Designing a minibinder against the Fur protein

The target is Fur, the ferric uptake regulator, which controls iron-responsive genes in bacteria. The site spans its helical residues Ala40, Glu41, Phe44, Leu45, Leu56, Ala57, Tyr60, Arg61 and Glu64, strand residue Lys74, and loop residues Gly55, Asn76, Gly80, Val81 and Ser82.

Target sequence: MEGRIGRIKAQLHDASYKLTPQREATVRVLLENEKDHLSAEEVFLRVKDIAPDTGLATVYRTLELLTELRVVDKINFGDGVSRYDLRQEGAKHFHHHLVCLECGSVEEIQEDLLEDVEKIVESKWNFLVKDHRLTFQGICANCRQKSKKE

The starting binder has 66 residues and meets the site with two helices.

Starting sequence: NLEKEIKIRILKRLYKRAISILFRMLDEIDYSGRSEEESERDENEVLRMMDEVDRYFNEELRRIKA

Modelled complex:
């Protein structure tokens, strides 16, 4: 945890921003809940537990700043609620996601499934790909198993 | 005392509902087909309301605890 915070601090510093105590509290919540795909409201409620003086607008502005700097990815899984995930260090793209339409589970795919597709895009359209996003919506293994037992 | 505990519980519940509404309003801001100035104005309006809600909650909490 502390090593990641130090590297995020360096990223902010490189963009002429400081990791203030309020911003640090937000980063810590994201790190502690990395698999939970938190909304801004959920982030705020957890930030209040560790930094009670942090305001609503401060948390929102911090999330938007981290998104602009590509420290965090802002996603919507189809429910109209924006959610925030820390981008993994060294990742060239946003993680791919599997969303189960039955139970709502979200699973991350660490493999870059579009690497070859990116090469085709760059070659055929002379376009420099900087990032991409891929989300599959379907039925997870657990829900498929429940269906087969019936 | 018990009376103060009940008042604080009610205040926290109202606060939680207010912040849920405010974050939903931010999510609903329409950026398509609109100028940056219009979208930013709407966003800043919600952010001002957030500051007001925070101030009201903190002032009322202090008053109850005093």
């Amino acid at each position: 945890m502390e090593g990641r915070i130090g590297r995020i601090k360096a990223q902010l510093h490189d963009a002429s921003y400081k990791l203030t105590p309020q911003r640090e509290a937000t980063v810590r919540v994201l790190l502690e809940n990395e698999k939970d795909h938190l909304s801004a409201e959920e982030v705020f409620l957890r930030v209040k537990d560790i930094a009670p003086d942090t305001g609503l607008a401060t948390v929102y502005r911090t999330l938007e700043l981290l998104t602009e700097l590509r420290v965090v990815d802002k996603i919507n899984f189809g429910d109209g609620v924006s959610r925030y995930d820390l981008r993994q260090e060294g990742a060239k793209h946003f993680h791919h996601h599997l969303v189960c339409l039955e139970c709502g589970s979200v699973e991350e795919i660490q493999e870059d499934l579009l690497e070859d597709v990116e090469k085709i895009v760059e070659s055929k359209w002379n376009f420099l790909v900087k990032d991409h996003r891929l989300t599959f919506q379907g039925i997870c293994a657990n829900c498929r198993q429940k269906s087969k037992k019936e | 005392n018990l009376e103060k505990e009940i008042k604080i519980r009610i205040l926290k519940r109202l606060y939680k509902r207010a912040i849920s509404i405010l974050f939903r309003m931010l999510d609903e801001i329409d950026y398509s087909g609109r100028s940056e100035e219009e979208s930013e104005r709407d966003e800043n309006e919600v952010l001002r309301m957030m500051d007001e809600v925070d101030r009201y909650f903190n002032e009322e909490l202090r008053r109850i605890k005093a």

All structures and binding effects here are model predictions, and experiments might show otherwise. Each step mutates the template, meaning the best design so far, and is compared with it. Mutations are always in the binder.

1. In helix 1, Leu26 packs on target Tyr60 and Asp27 hydrogen-bonds to target Ser82. In helix 2, Glu43 packs on and hydrogen-bonds to target Tyr60, close to target Glu64. Does Leu26Phe/Asp27Ile/Glu43Leu bind more tightly or more loosely? More loosely, the model predicts. Leu43 still packs on target Tyr60, but Phe26 has no steady partner and Ile27 only grazes target Gly80. Losing both hydrogen bonds may contribute, though no single mutation can be blamed.

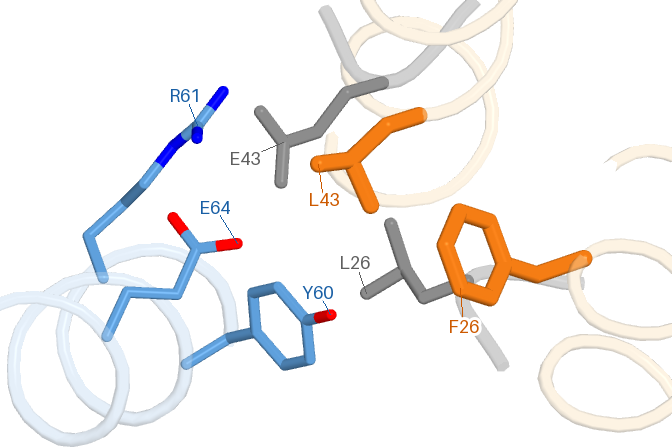
Glu43Leu and Leu26Phe near target Tyr60, Arg61 and Glu64, with old side chains gray, new ones orange and target residues blue. Only one of the repeated predictions is pictured each time, with dashes for its possible hydrogen bonds; the description keeps to bonds found in a majority of the models.

2. In helix 1, Tyr15 rests on target Phe44, and Phe23 on target Ala40, Glu41, Phe44, Leu56 and Tyr60. Leu47, in helix 2, lies against target Ala57, Tyr60 and Arg61. What's the likely effect of Tyr15Asp/Phe23Trp/Leu47Trp? Likely a large loss in binding. The model finds no reliable placement for the binder. Two bulky rings and a new charge may together overwhelm this largely hydrophobic surface.

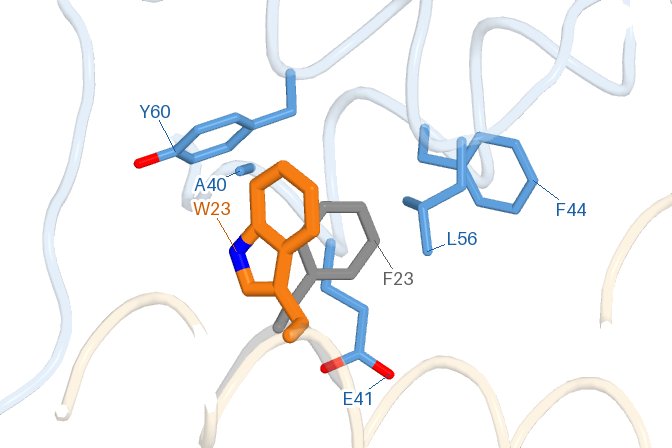
Phe23Trp among target Ala40, Glu41, Phe44, Leu56 and Tyr60.

3. Would Tyr15Met, replacing only the ring that rests on target Phe44, disrupt binding? Yes, predicted binding is weaker. Met15 makes no lasting contact, which suggests that a flexible chain cannot stand in for a broad aromatic face here.

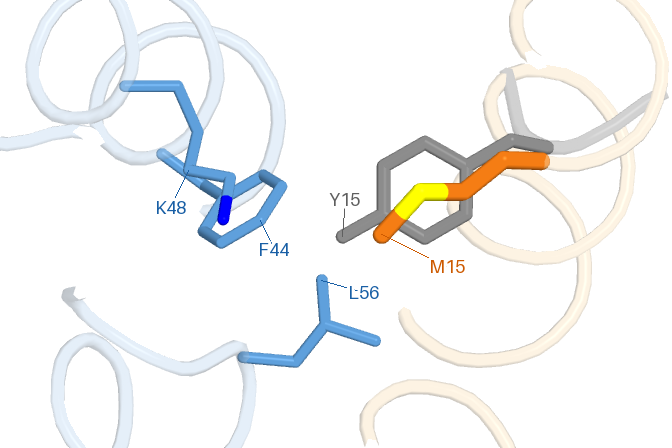
Tyr15Met with target Phe44, Lys48 and Leu56.

4. Leu14, in helix 1, has no steady contact with the target. What's the effect of Leu14Arg? Positive, as predicted, and this variant becomes the template. Arg14 has no steady partner either, so the contacts do not explain the gain.

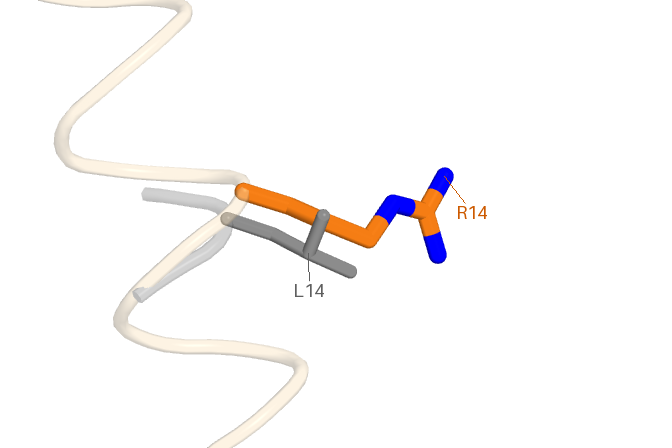
Leu14Arg, with no target residue near enough to draw.

5. Asp54, in helix 2, touches target Leu56 and hydrogen-bonds to its backbone. Does Asp54Ala leave binding better or worse? Far worse, by the prediction, with no dependable bound arrangement. Alanine's side chain cannot accept a hydrogen bond, so the carboxylate probably anchors this end of the binder.

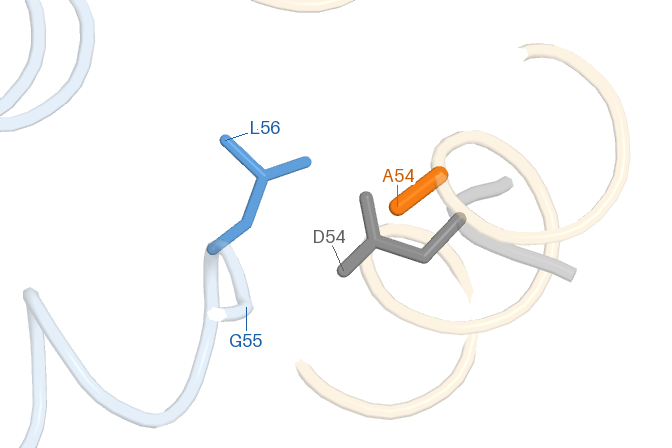
Asp54Ala beside target Gly55 and Leu56.

6. Along helix 1, Ser20 hydrogen-bonds to target Glu41, Leu22 brushes target Leu56, and Leu26 packs on target Tyr60. With Ser20Val/Leu22Arg/Leu26Asn, is binding tightened or loosened? Greatly loosened, by the look of the model, which cannot place the binder with confidence. Removing a hydroxyl while making two hydrophobic positions polar may spoil the chemical match, but the effects cannot be separated.

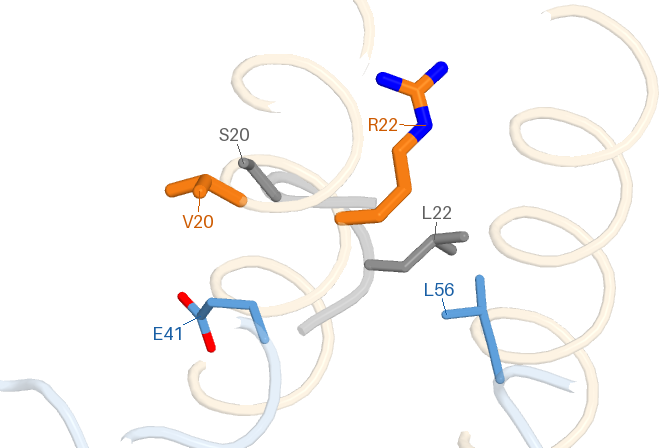
Ser20Val and Leu22Arg with target Glu41 and Leu56.

7. Tyr31 in helix 1 and Asn44 in helix 2 have no steady target contacts, while Asp51 in helix 2 skims target Ala57. Does Tyr31Asn/Asn44Asp/Asp51Asn bind more tightly or more loosely? More tightly in the prediction, and all three mutations enter the template. Asn31 hydrogen-bonds to target Asn76 and the backbone of Gly80, on which it also packs. Binder Asp30 gains a salt bridge to target Lys74 and a hydrogen bond to target Ser82, while binder Asp27 now bonds to that serine's backbone. Contacts at binder positions 44 and 51 are unchanged. The new polar network is a plausible cause, though this step isolates no mutation.

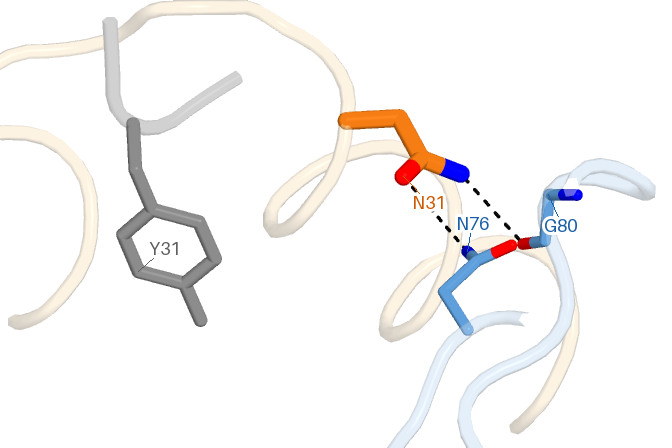
Tyr31Asn near target Asn76 and Gly80, with the old binder laid onto the new pose.

8. Binder Leu26 packs on target Tyr60, Asp27 meets target Val81 and the Ser82 backbone, and Asp54 touches target Gly55 and bonds to the Leu56 backbone. What's the likely effect of Leu26Tyr/Asp27Leu/Asp54Asn? Likely a severe loss in binding, and no convincing complex emerges. Both backbone-binding carboxylates are gone. That fits the result for Asp54Ala, but does not show that asparagine alone would fail.

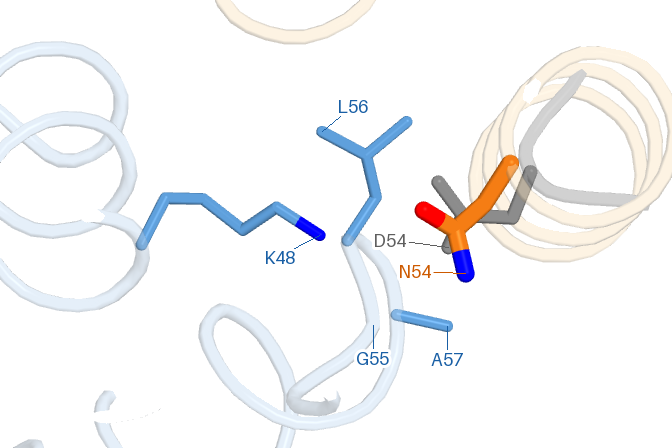
Asp54Asn near target Lys48, Gly55, Leu56 and Ala57, with the variant laid onto the earlier design's pose.

9. Binder Asn31 hydrogen-bonds to target Asn76 and the Gly80 backbone. Would Asn31Tyr disrupt binding? Yes, modelled binding falls. Tyr31 finds no steady partner, and binder Asp30 loses its bond to target Ser82. The small amide seems to suit the loop better in this template, so it probably contributed in step 7.

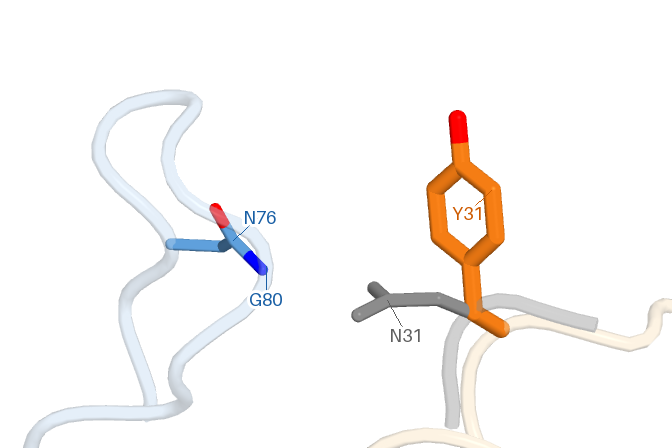
Asn31Tyr beside target Asn76 and Gly80.

10. Met50, in helix 2, packs on target Leu56 and Ala57. What's the effect of Met50Phe? Negative, and strongly so in the prediction. Phe50 touches only target Leu56, and binder Asp54 loses its backbone hydrogen bond. The rigid ring may push that anchor out of place, and new salt bridges to target Arg61 do not compensate.

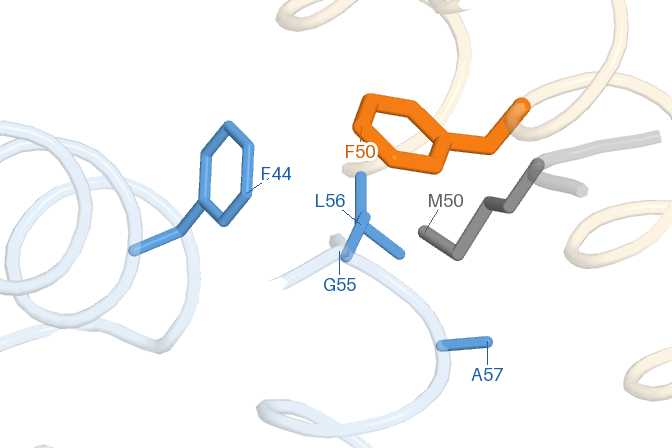
Met50Phe with target Phe44, Gly55, Leu56 and Ala57.

11. Binder Glu43 hydrogen-bonds to target Tyr60 and lies near target Glu64. Does Glu43Lys leave binding better or worse? Better, as computed, and it joins the template. Lys43 keeps the hydrogen bond, packs on the same ring and forms a salt bridge with target Glu64. Turning repulsion into attraction probably outweighs its nearness to target Lys74. Elsewhere, binder Lys16 pairs with target Glu41 and binder Tyr15 reaches target Leu56, while Asn31 stops packing on target Gly80.

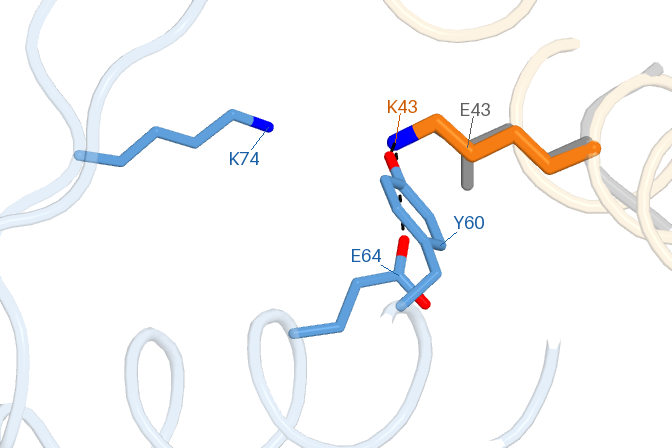
Glu43Lys with target Tyr60, Glu64 and Lys74.

12. Binder Asn31 now hydrogen-bonds only to the backbone of target Gly80. With Asn31Tyr in this template, is binding tightened or loosened? Seemingly neither, in the model. This time Tyr31 packs on target Asn76 and Gly80 and hydrogen-bonds to Ser82, perhaps replacing what the amide supplied. The same mutation can fare differently as its surroundings change.

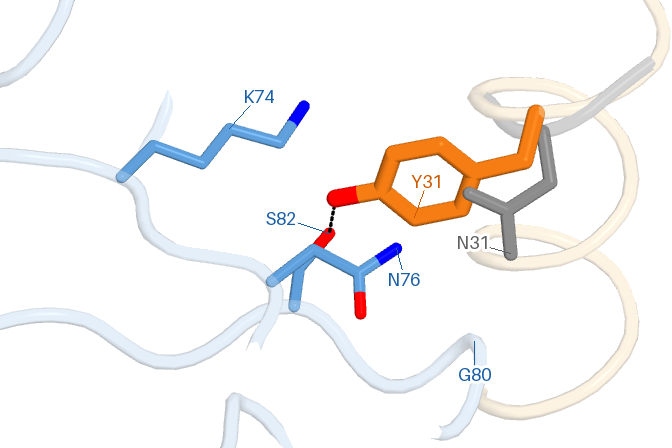
Asn31Tyr with target Lys74, Asn76, Gly80 and Ser82.

13. In helix 2, Glu40 forms a salt bridge with target Arg61, Leu47 packs on target Ala57, Tyr60 and Arg61, and Asn51 grazes target Ala57. Does Glu40Asp/Leu47Glu/Asn51Gln bind more tightly or more loosely? More loosely, according to the model. Asp40 loses steady contact and Gln51 remains marginal. Glu47 pairs with target Arg61 but leaves Ala57 and Tyr60. Trading hydrophobic packing for a charge pair may be the cost, though all three changed together.

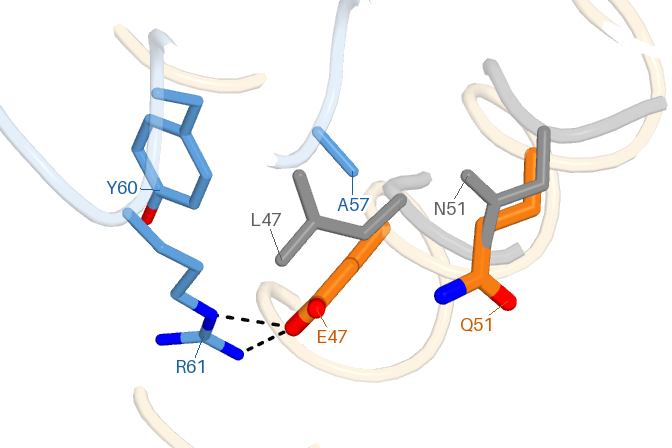
Leu47Glu and Asn51Gln with target Ala57, Tyr60 and Arg61.

14. Binder Ser20 hydrogen-bonds to target Glu41. What's the likely effect of Ser20Arg? Likely no real change in binding. Arg20 packs on that glutamate and forms a salt bridge with it, but binder Lys16 loses its own. One charge pair appears to replace another.

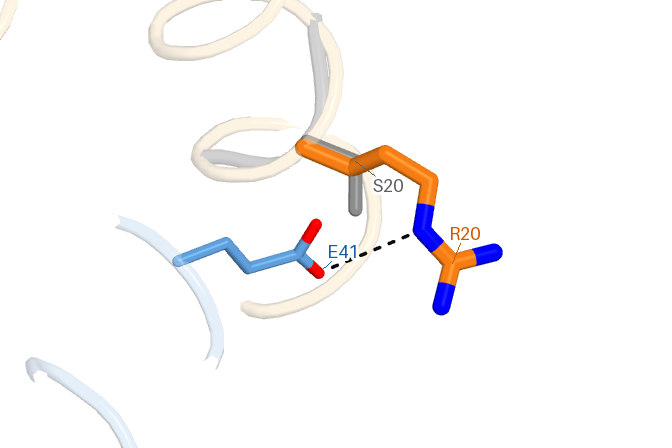
Ser20Arg beside target Glu41.

15. Binder Asn51 only brushes target Ala57. Would Asn51Asp disrupt binding? No, predicted binding looks undisturbed. Asp51 makes the same faint contact, suggesting that this peripheral position tolerates either an amide or an acid.

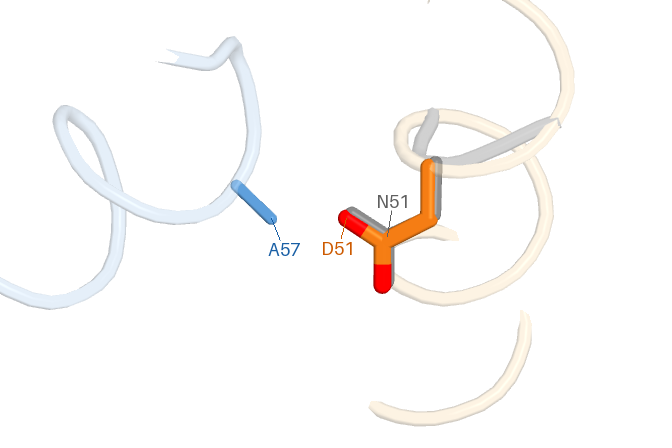
Asn51Asp beside target Ala57.

16. Val53, in helix 2, lightly touches target Leu56. What's the effect of Val53Met? Neutral, as modelled. Met53 makes no steady contact, so the longer chain apparently adds nothing and the valine's touch matters little.

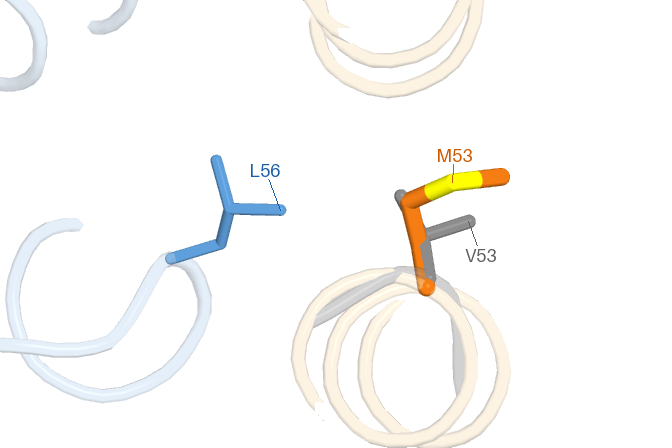
Val53Met near target Leu56.

17. Binder Phe23 sits among target Ala40, Glu41, Phe44, Leu56 and Tyr60. Does Phe23Arg leave binding better or worse? Much worse, the model predicts. Arg23 touches target Ala40 and Val81 and forms a salt bridge with Glu41, but abandons Phe44, Leu56 and Tyr60. Binder Tyr15 also leaves target Phe44. A charge pair seems a poor substitute for a ring filling this hydrophobic center.

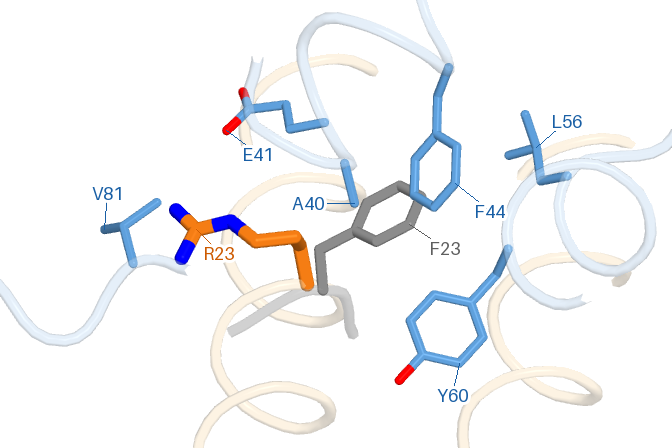
Phe23Arg with target Ala40, Glu41, Phe44, Leu56, Tyr60 and Val81.

18. Ile19, in helix 1, packs on target Phe44 and Leu56. With Ile19Leu, is binding tightened or loosened? Sharply loosened, by the look of the prediction. Leu19 keeps both partners, so its own contacts do not explain the drop. However, binder Tyr15 leaves target Leu56, and binder Lys16 and Ser20 both lose target Glu41. The different branching may shift how the helix sits.

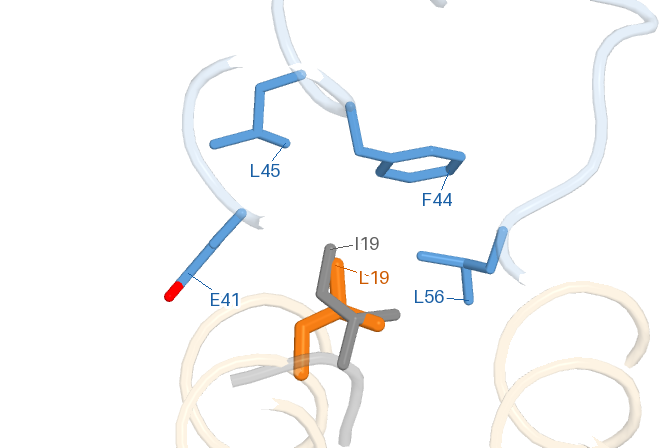
Ile19Leu with target Glu41, Phe44, Leu45 and Leu56.

19. Binder Glu40 pairs with target Arg61 and lies near target Glu64. Does Glu40Gln bind more tightly or more loosely? Neither; it is predicted to bind about as well. Gln40 only grazes target Arg61. Losing an attraction and a repulsion together may roughly cancel out.

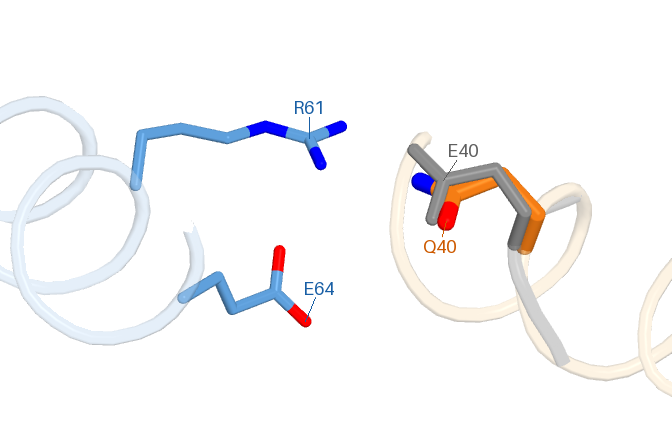
Glu40Gln with target Arg61 and Glu64.

The best design is the template from step 11, carrying Leu14Arg/Tyr31Asn/Glu43Lys/Asn44Asp/Asp51Asn. It is predicted to bind far better than the starting binder, and its interface is modelled with confidence.

Final sequence: NLEKEIKIRILKRRYKRAISILFRMLDEIDNSGRSEEESERDKDEVLRMMNEVDRYFNEELRRIKA

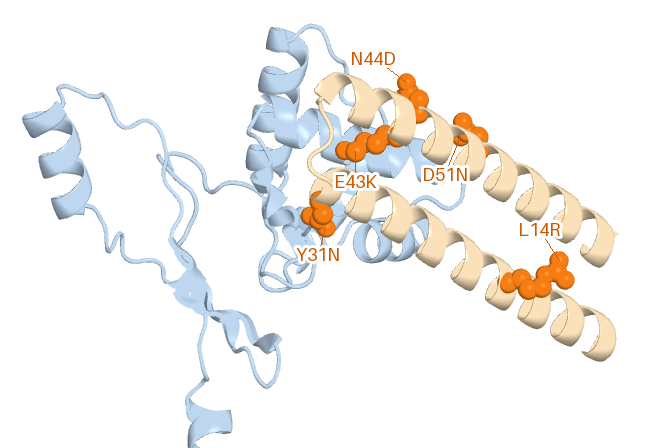
The whole final complex, with the target pale blue, the binder pale orange and side chains that differ from the start as orange spheres.

The predictions favor a closely fitted hydrophobic core over target Phe44, Leu56, Ala57 and Tyr60. On the binder, that means aromatic rings at Tyr15 and Phe23, beta-branched Ile19 and flexible Met50. Leu26 and Leu47 complete the patch, although they were only changed alongside other residues.

Around the core, the predictions favor binder Asp54 bonding to the target Leu56 backbone, and a positive side chain at binder position 43 facing target Glu64. Binder Asp27, Asp30 and Asn31 supply polar contacts to the target's strand and loops, with tyrosine at 31 tolerated in the final template. Binder Lys16 and Ser20 meet target Glu41, and binder Glu40 and Asp44 meet target Arg61. Arg14 is favored for reasons the contacts leave unclear, while binder positions 20, 40, 51 and 53 allow some variation.

The changes to avoid, on these predictions, are adding bulk or charge to the core, reshaping Ile19 and removing the Asp54 anchor. New salt bridges do not appear to repay lost core packing.